# Mutating a minibinder against an RNase H type-1 domain-containing protein

The target was an RNase H type-1 domain-containing protein, possibly a single domain of it.

Target sequence: MKKVTIVCDGSSLGNGKLNPRAAACAVLGHEGYWKAFAKYLGKATNQQSEIAAAEIGLLQLSEPCKVRVLSDSNYVVQTMLGKWRKKTNKDWWDRLEEAAAKHEITWEWVKGHSGHPVQEVADDIARRTAEIGKVDEEMMDEAVLELGTMEI

Starting binder sequence: MSKLELLTPREIEVARIMIRLAILRMKRNKDSSEKAFQKIVKDIGRKYRKINNLSEKAYNVFAKEAEKERKQ

Predicted complex (target, then binder):
């Protein structure tokens, strides 16, 4: 099995208001090599964006992998570890479970805004994507090049 | 011949990202001259070559291929 690290983050601007703007980002690492993926979600909650961020990362894997998924969302991490119940967002959880099904996954919580370089990249991309309503390809390319051959 | 043998799959992938970045920056630039593009290519190489472990030969392939892509 290939070993992959996924660092993911969601953003929802105006969460709790009438017209939130949400986005998700996943930064994937394999053998010191990084790729970034993002998606504009439109109207979605912060919780939904955090679920989607893990999903889009896992969807990039074409074969079963041994995956570390790092998220600053206790909602995602504790729920996927079976410690919290899926009370809401059933369709969003179903998609994540389907994307996860073929992989061997370790779910890890990371503290947001703590100087973790890859987590900061995921946060910046998600927030920017939500702000402009589409993926910023230049920012994505710059972020990947800035990470270089970093390992975590 | 030796240039081609020095390019790893990782170097090719990084070069492709650098080429795409150069093209995106050129599209935002009001000056569309070849000189302006060469400055963009140099700036990208100066900033990213070492942290992505690109050899000088791989960098030179990036620069040459970026110019070809610009003309298309």
């Amino acid at each position: 099995m290939k070993k992959v690290t996924i660092v993911c983050d969601g953003s929802s601007l105006g969460n709790g208001k009438l017209n939130p703007r949400a986005a998700a980002c996943a930064v994937l690492g394999h053998e010191g090599y990084w790729k970034a993926f993002a998606k504009y979600l439109g109207k979605a909650t912060n919780q939904q964006s955090e679920i989607a961020a893990a999903e889009i990362g896992l969807l990039q894997l074409s074969e079963p992998c041994k995956v570390r998924v790092l998220s600053d969302s206790n909602y995602v991490v504790q729920t996927m570890l079976g410690k919290w119940r899926k009370k809401t967002n059933k369709d969003w959880w179903d998609r994540l479970e389907e994307a996860a099904a073929k992989h061997e996954i370790t779910w890890e919580w990371v503290k947001g805004h703590s100087g973790h370089p890859v987590q900061e990249v995921a946060d910046d991309i998600a927030r920017r994507t939500a702000e402009i309503g589409k993926v910023d390809e230049e920012m994505m390319d710059e972020a990947v090049l800035e990470l270089g051959t970093m390992e975590i | 011949m030796s240039k081609l043998e020095l390019l790893t799959p990782r170097e090719i992938e990084v070069a492709r990202i650098m080429i795409r970045l150069a093209i995106l920056r050129m599209k935002r630039n009001k000056d569309s001259s070849e000189k302006a593009f060469q400055k963009i290519v140099k700036d990208i190489g100066r900033k990213y070559r070492k942290i992505n472990n690109l050899s000088e030969k791989a960098y030179n392939v990036f620069a040459k291929e970026a110019e070809k892509e610009r003309k298309q």

All structures and binding outcomes described here were computed, and none was measured.

## 1. E13->R and N52->L

In the starting binder, E13 on helix 1 lay against target Y33 and hydrogen-bonded to it. N52 on helix 2 touched target L145 and hydrogen-bonded to its backbone. Judged against the start, this candidate's predicted hold on the target was far looser.

No reliable bound structure emerged. Leucine cannot make a side-chain hydrogen bond, and arginine reversed a charge near target K35, so either mutation could have been responsible.

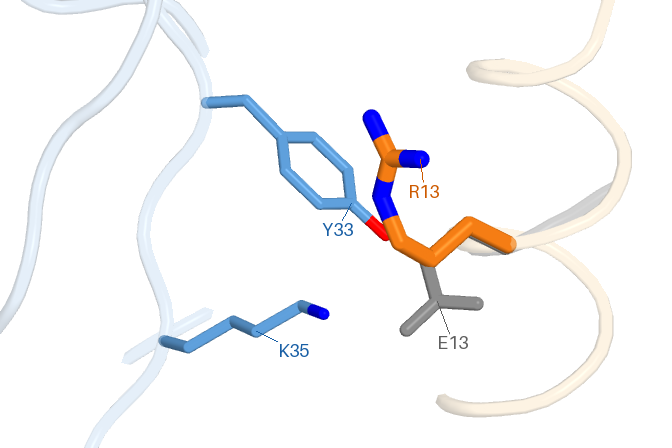
E13->R overlaid on the earlier pose near target Y33 and K35, with the old side chain gray, the new one orange and target residues blue. Dashes in these pictures mark polar contacts in a single prediction; the text counts only contacts that most of the models share.

## 2. L24->F and Y48->D

Binder L24 on helix 1 rested against target E137 and E138, and Y48 on helix 2 against L145 and E146. The pair's computed effect was to weaken binding greatly.

The binder could not be placed with confidence. Aspartate plausibly hurt by replacing a broad ring with a negative charge beside target E146, although phenylalanine may have contributed.

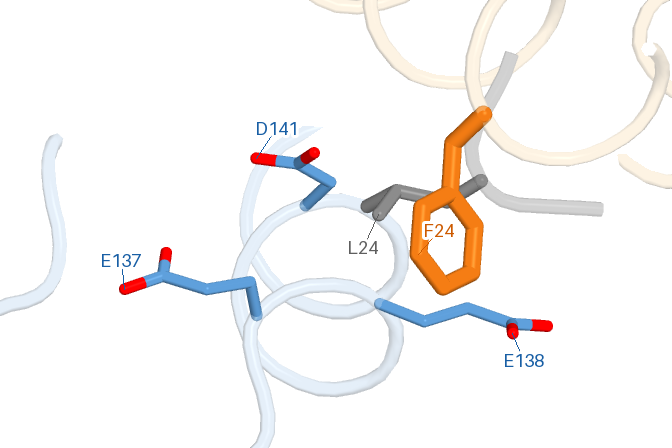
L24->F overlaid on the earlier pose near target E137, E138 and D141.

## 3. Y48->R and N52->S

Binder Y48 and N52 both touched target L145, with Y48 also reaching E146. Per the model, these mutations probably lowered affinity sharply.

The binding geometry was uncertain. A positive charge near E146 was apparently no substitute for the ring and the amide around L145.

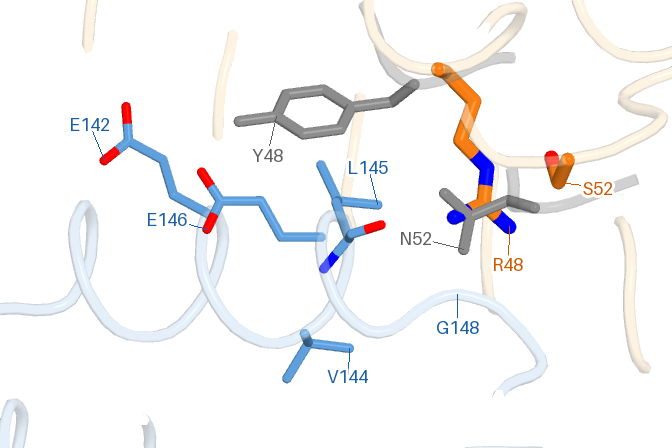
Y48->R and N52->S overlaid on the earlier pose near target E142, L145 and E146.

## 4. L24->R and N53->K

Binder L24 lay against target E137 and E138, while N53, in a loop, only grazed T149. Compared with the start, the candidate's predicted grip was far firmer, and it became the working design.

R24 touched target E137 and formed salt bridges with E137 and D141, while K53 settled against T149. Binder E13 also gained contact with K35, and L21 lost contact with D141. Arginine likely suited this acidic patch better than leucine, but the gain belonged to the pair.

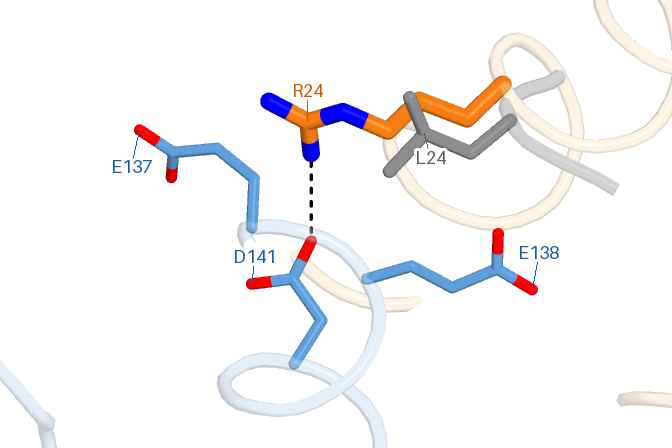
L24->R beside target E137, E138 and D141.

## 5. E13->K and N52->K

In the working design, E13 touched target Y33 and K35, and N52 hydrogen-bonded to the L145 backbone. The two lysines were predicted to weaken binding severely.

There was no dependable pose. As in candidate 1, repulsion from target K35 or a disturbed backbone hydrogen bond could explain the loss.

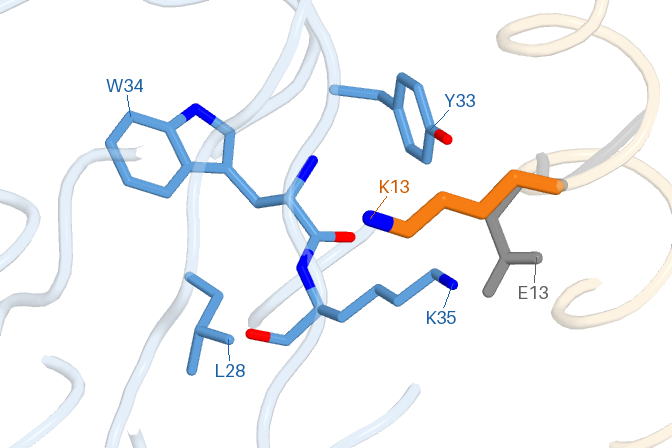
E13->K overlaid on the earlier pose near target Y33, W34 and K35.

## 6. R28->F and K53->N

Binder R28 on helix 1 formed a salt bridge with target E138, and K53 leaned on T149. According to the model, affinity probably fell steeply.

F28 found no stable partner, and N53 merely brushed T149. Binder R10 also lost T149, and E13 lost K35. Removing two positive charges likely mattered against so acidic a surface.

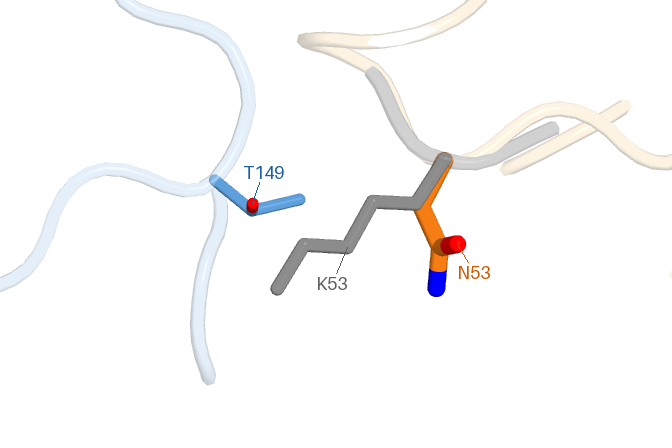
K53->N beside target T149.

## 7. R10->K and R24->L

Binder R10 on helix 1 touched target G32, Y33 and T149, and R24 bridged E137 and D141. Against the working design, the modelled hold was much looser.

K10 kept only T149, L24 touched only E138, and binder E13 lost K35. Giving up two salt bridges was a likely cost, and lysine may also have lacked the flat surface that arginine offered Y33.

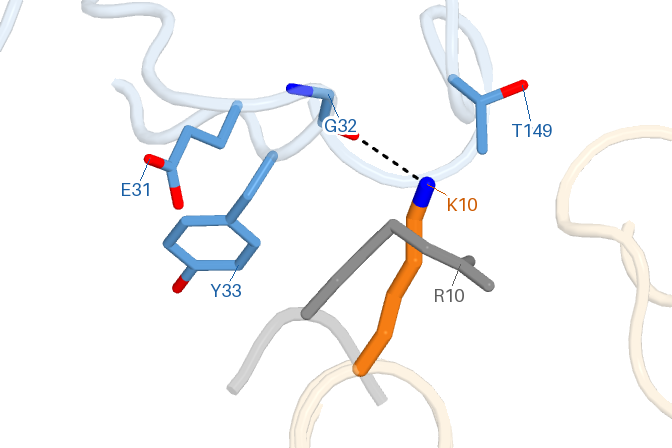
R10->K beside target E31, G32, Y33 and T149.

## 8. K47->E and I51->M

On binder helix 2, K47 formed a salt bridge with target E146, and I51 rested against the same residue. In the prediction, these mutations weakened binding greatly.

No trustworthy complex resulted. Turning an attractive charge pair into a repulsive one was the simplest explanation, though methionine's share remained unknown.

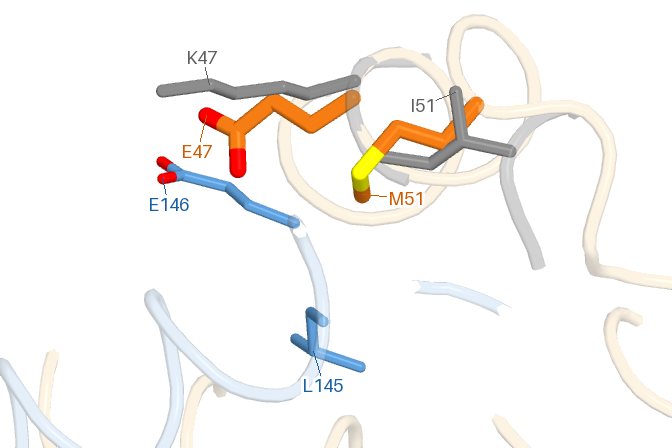
K47->E and I51->M overlaid on the earlier pose near target L145 and E146.

## 9. I17->A and R20->L

On binder helix 1, I17 contacted target D141 and L145, and R20 formed a salt bridge with D141. The model indicated that affinity probably dropped a long way.

A17 retained only L145, and L20 scarcely reached D141. A new hydrogen bond from binder Y48 to E146 apparently could not offset the lost packing and charge pairing.

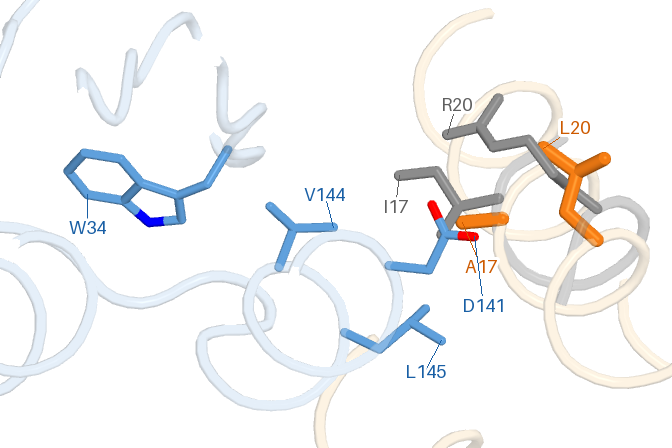
I17->A and R20->L beside target W34, D141, V144 and L145.

## 10. R28->H and Y48->F

Binder R28 paired with target E138, and Y48 covered L145 and E146. The candidate's predicted hold was looser than the working design's.

H28 made no lasting contact, whereas F48 touched E142, L145 and E146. Keeping an aromatic ring may have limited the damage, with the missing salt bridge or hydroxyl accounting for the decline.

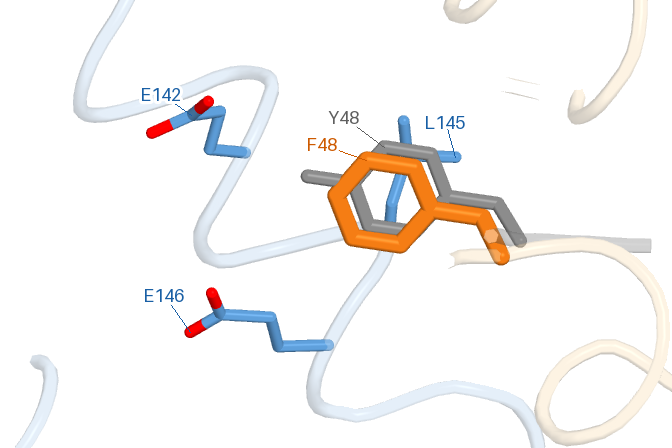
Y48->F beside target E142, L145 and E146.

## 11. I17->T and R25->A

Binder I17 touched target D141 and L145, and R25 on helix 1 formed salt bridges with E138 and E142. The mutations left computed binding about as it was, and were not kept.

T17, branched like isoleucine, preserved both contacts, while A25 had none that persisted. Binder L21 traded E138 for D141 and L145, and K47 and Y48 lost their links to E146. The contacts did not explain why losing these salt bridges cost so little.

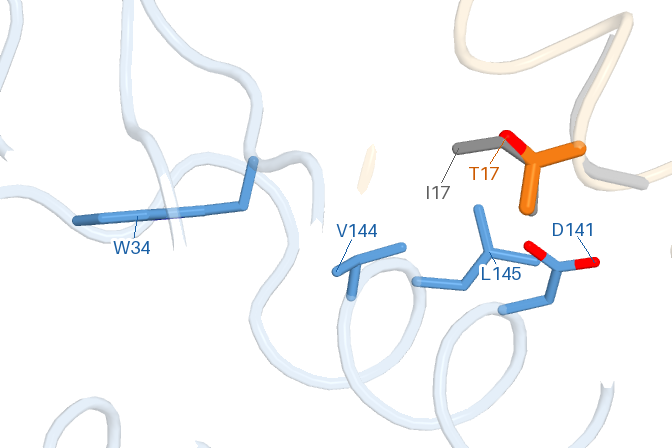
I17->T beside target W34, D141, V144 and L145.

## 12. I17->E and R20->E

Binder I17 and R20 both met target D141, through packing and a salt bridge respectively. Per the model, the pair probably reduced affinity drastically.

The binder had no convincing placement. Two new carboxylates beside D141 would be expected to repel it.

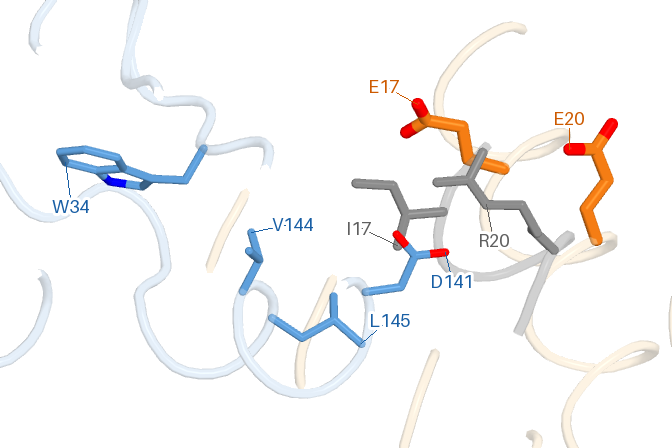
I17->E and R20->E near target W34, D141, V144 and L145.

## 13. L21->Y and R24->S

Binder L21 on helix 1 sat against target E138 and E142, and R24 bridged E137 and D141. Relative to the working design, the predicted grip was far looser.

The pose was unresolved. Serine could not replace the salt bridges, and tyrosine may have crowded the target helix.

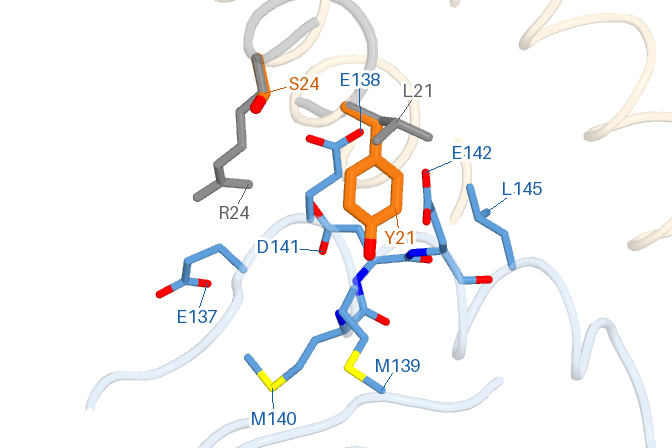
L21->Y and R24->S overlaid on the earlier pose near target E137, E138, D141 and E142.

## 14. R10->F and L21->R

Binder R10 contacted target G32, Y33 and T149, and L21 contacted E138 and E142. The modelled effect was to weaken binding greatly.

No reliable arrangement was found. Arginine may have fitted poorly at 21 despite its acidic neighbours, or the loss of R10 may have dominated.

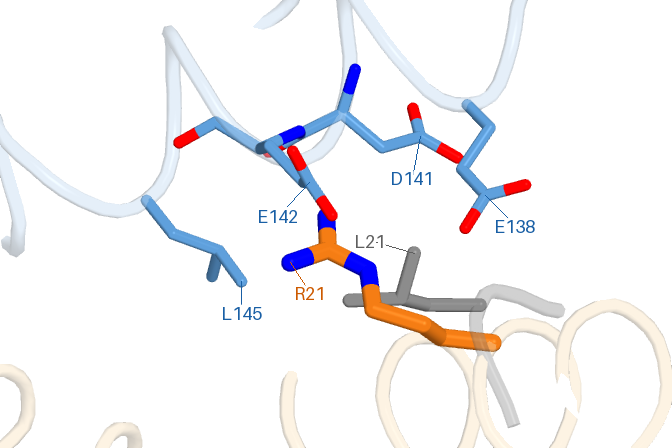
L21->R near target E138, D141, E142 and L145.

## 15. R25->K and Y59->I

Binder R25 bridged target E138 and E142, while Y59 on helix 3 had no consistent target contact. By the model's estimate, affinity probably rose, and both mutations joined the working design.

K25 kept both salt bridges and also nestled against E138, while I59 remained without a steady partner. Binder E13 gained a salt bridge with K35, I17 reached V144 and L21 regained D141, although R10 lost T149. Helix 1 may have seated better, through either mutation.

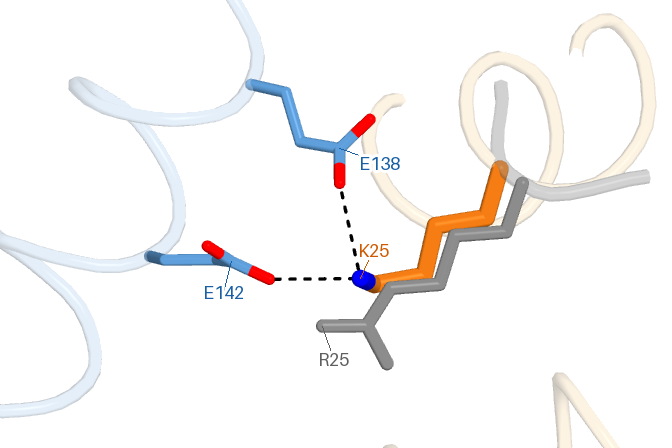
R25->K beside target E138 and E142.

## 16. P9->E and N52->Q

Binder P9 on helix 1 had no regular target contact, and N52 hydrogen-bonded to the backbone of target L145. Judged against the new working design, the computed hold was far looser.

Q52 hydrogen-bonded to the V144 and L145 backbones and touched G148, and binder Y48 gained a hydrogen bond to E146. However, binder R10 lost G32, L21 lost D141 and E13 lost its salt bridge with K35. The longer amide or the proline's replacement may have shifted helix 1, outweighing the added hydrogen bonds.

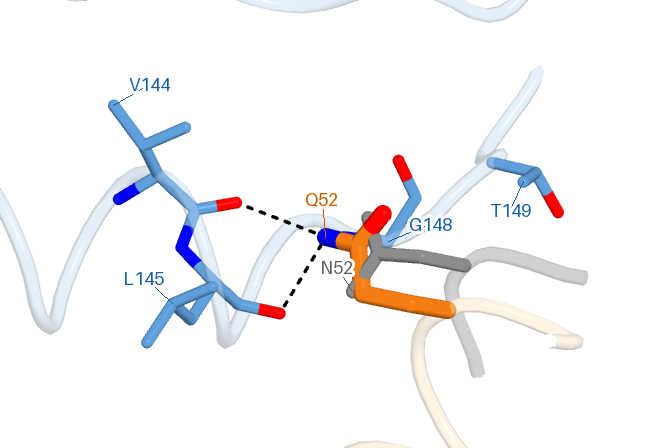
N52->Q beside target V144, L145, G148 and T149.

## 17. I17->K and Y48->K

Binder I17 lay against target D141, V144 and L145, and Y48 against L145 and E146. These mutations were predicted to weaken binding severely.

No credible pose remained. The lysines probably stripped hydrophobic cover from L145, at a cost that nearby acids could not repay.

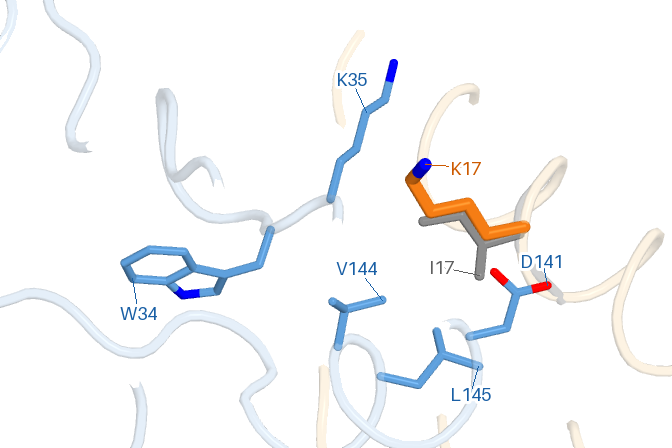
I17->K overlaid on the earlier pose near target W34, D141, V144 and L145.

## What the target wanted from a binder

Candidate 15 was the best overall, carrying L24->R, R25->K, N53->K and Y59->I. Its interface was modelled with confidence, and its predicted binding was far better than the start's.

Final binder sequence: MSKLELLTPREIEVARIMIRLAIRKMKRNKDSSEKAFQKIVKDIGRKYRKINKLSEKAINVFAKEAEKERKQ

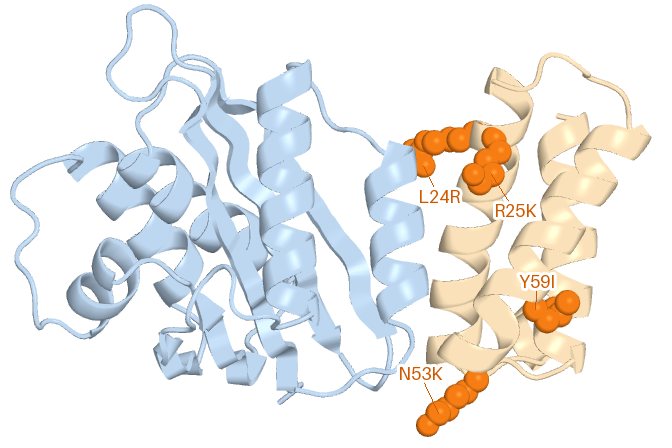
The final complex, with the target pale blue, the binder pale orange and side chains that differ from the start as orange spheres.

The predictions favored positive binder side chains along the target's acidic helix: R20 at D141, R24 at E137 and D141, R28 at E138 and K47 at E146. K25 paired with E138 and E142, though alanine was tolerated there alongside T17. They also favored uncharged packing from binder I17, M18 and aromatic Y48 around target L145, flanked by L21 and I51. At the edges, the preferred binder had R10 at target G32 and Y33, acidic E13 at K35, the short amide of N52 at the L145 backbone and K53 at T149.

Because mutations came in pairs, each single-position preference remained an inference. The predictions disfavored candidates that faced the acidic helix with more acid, put charges at binder positions 17, 21 or 48, made position 13 positive, replaced N52, or gave up arginine at 10, 20, 24 or 28.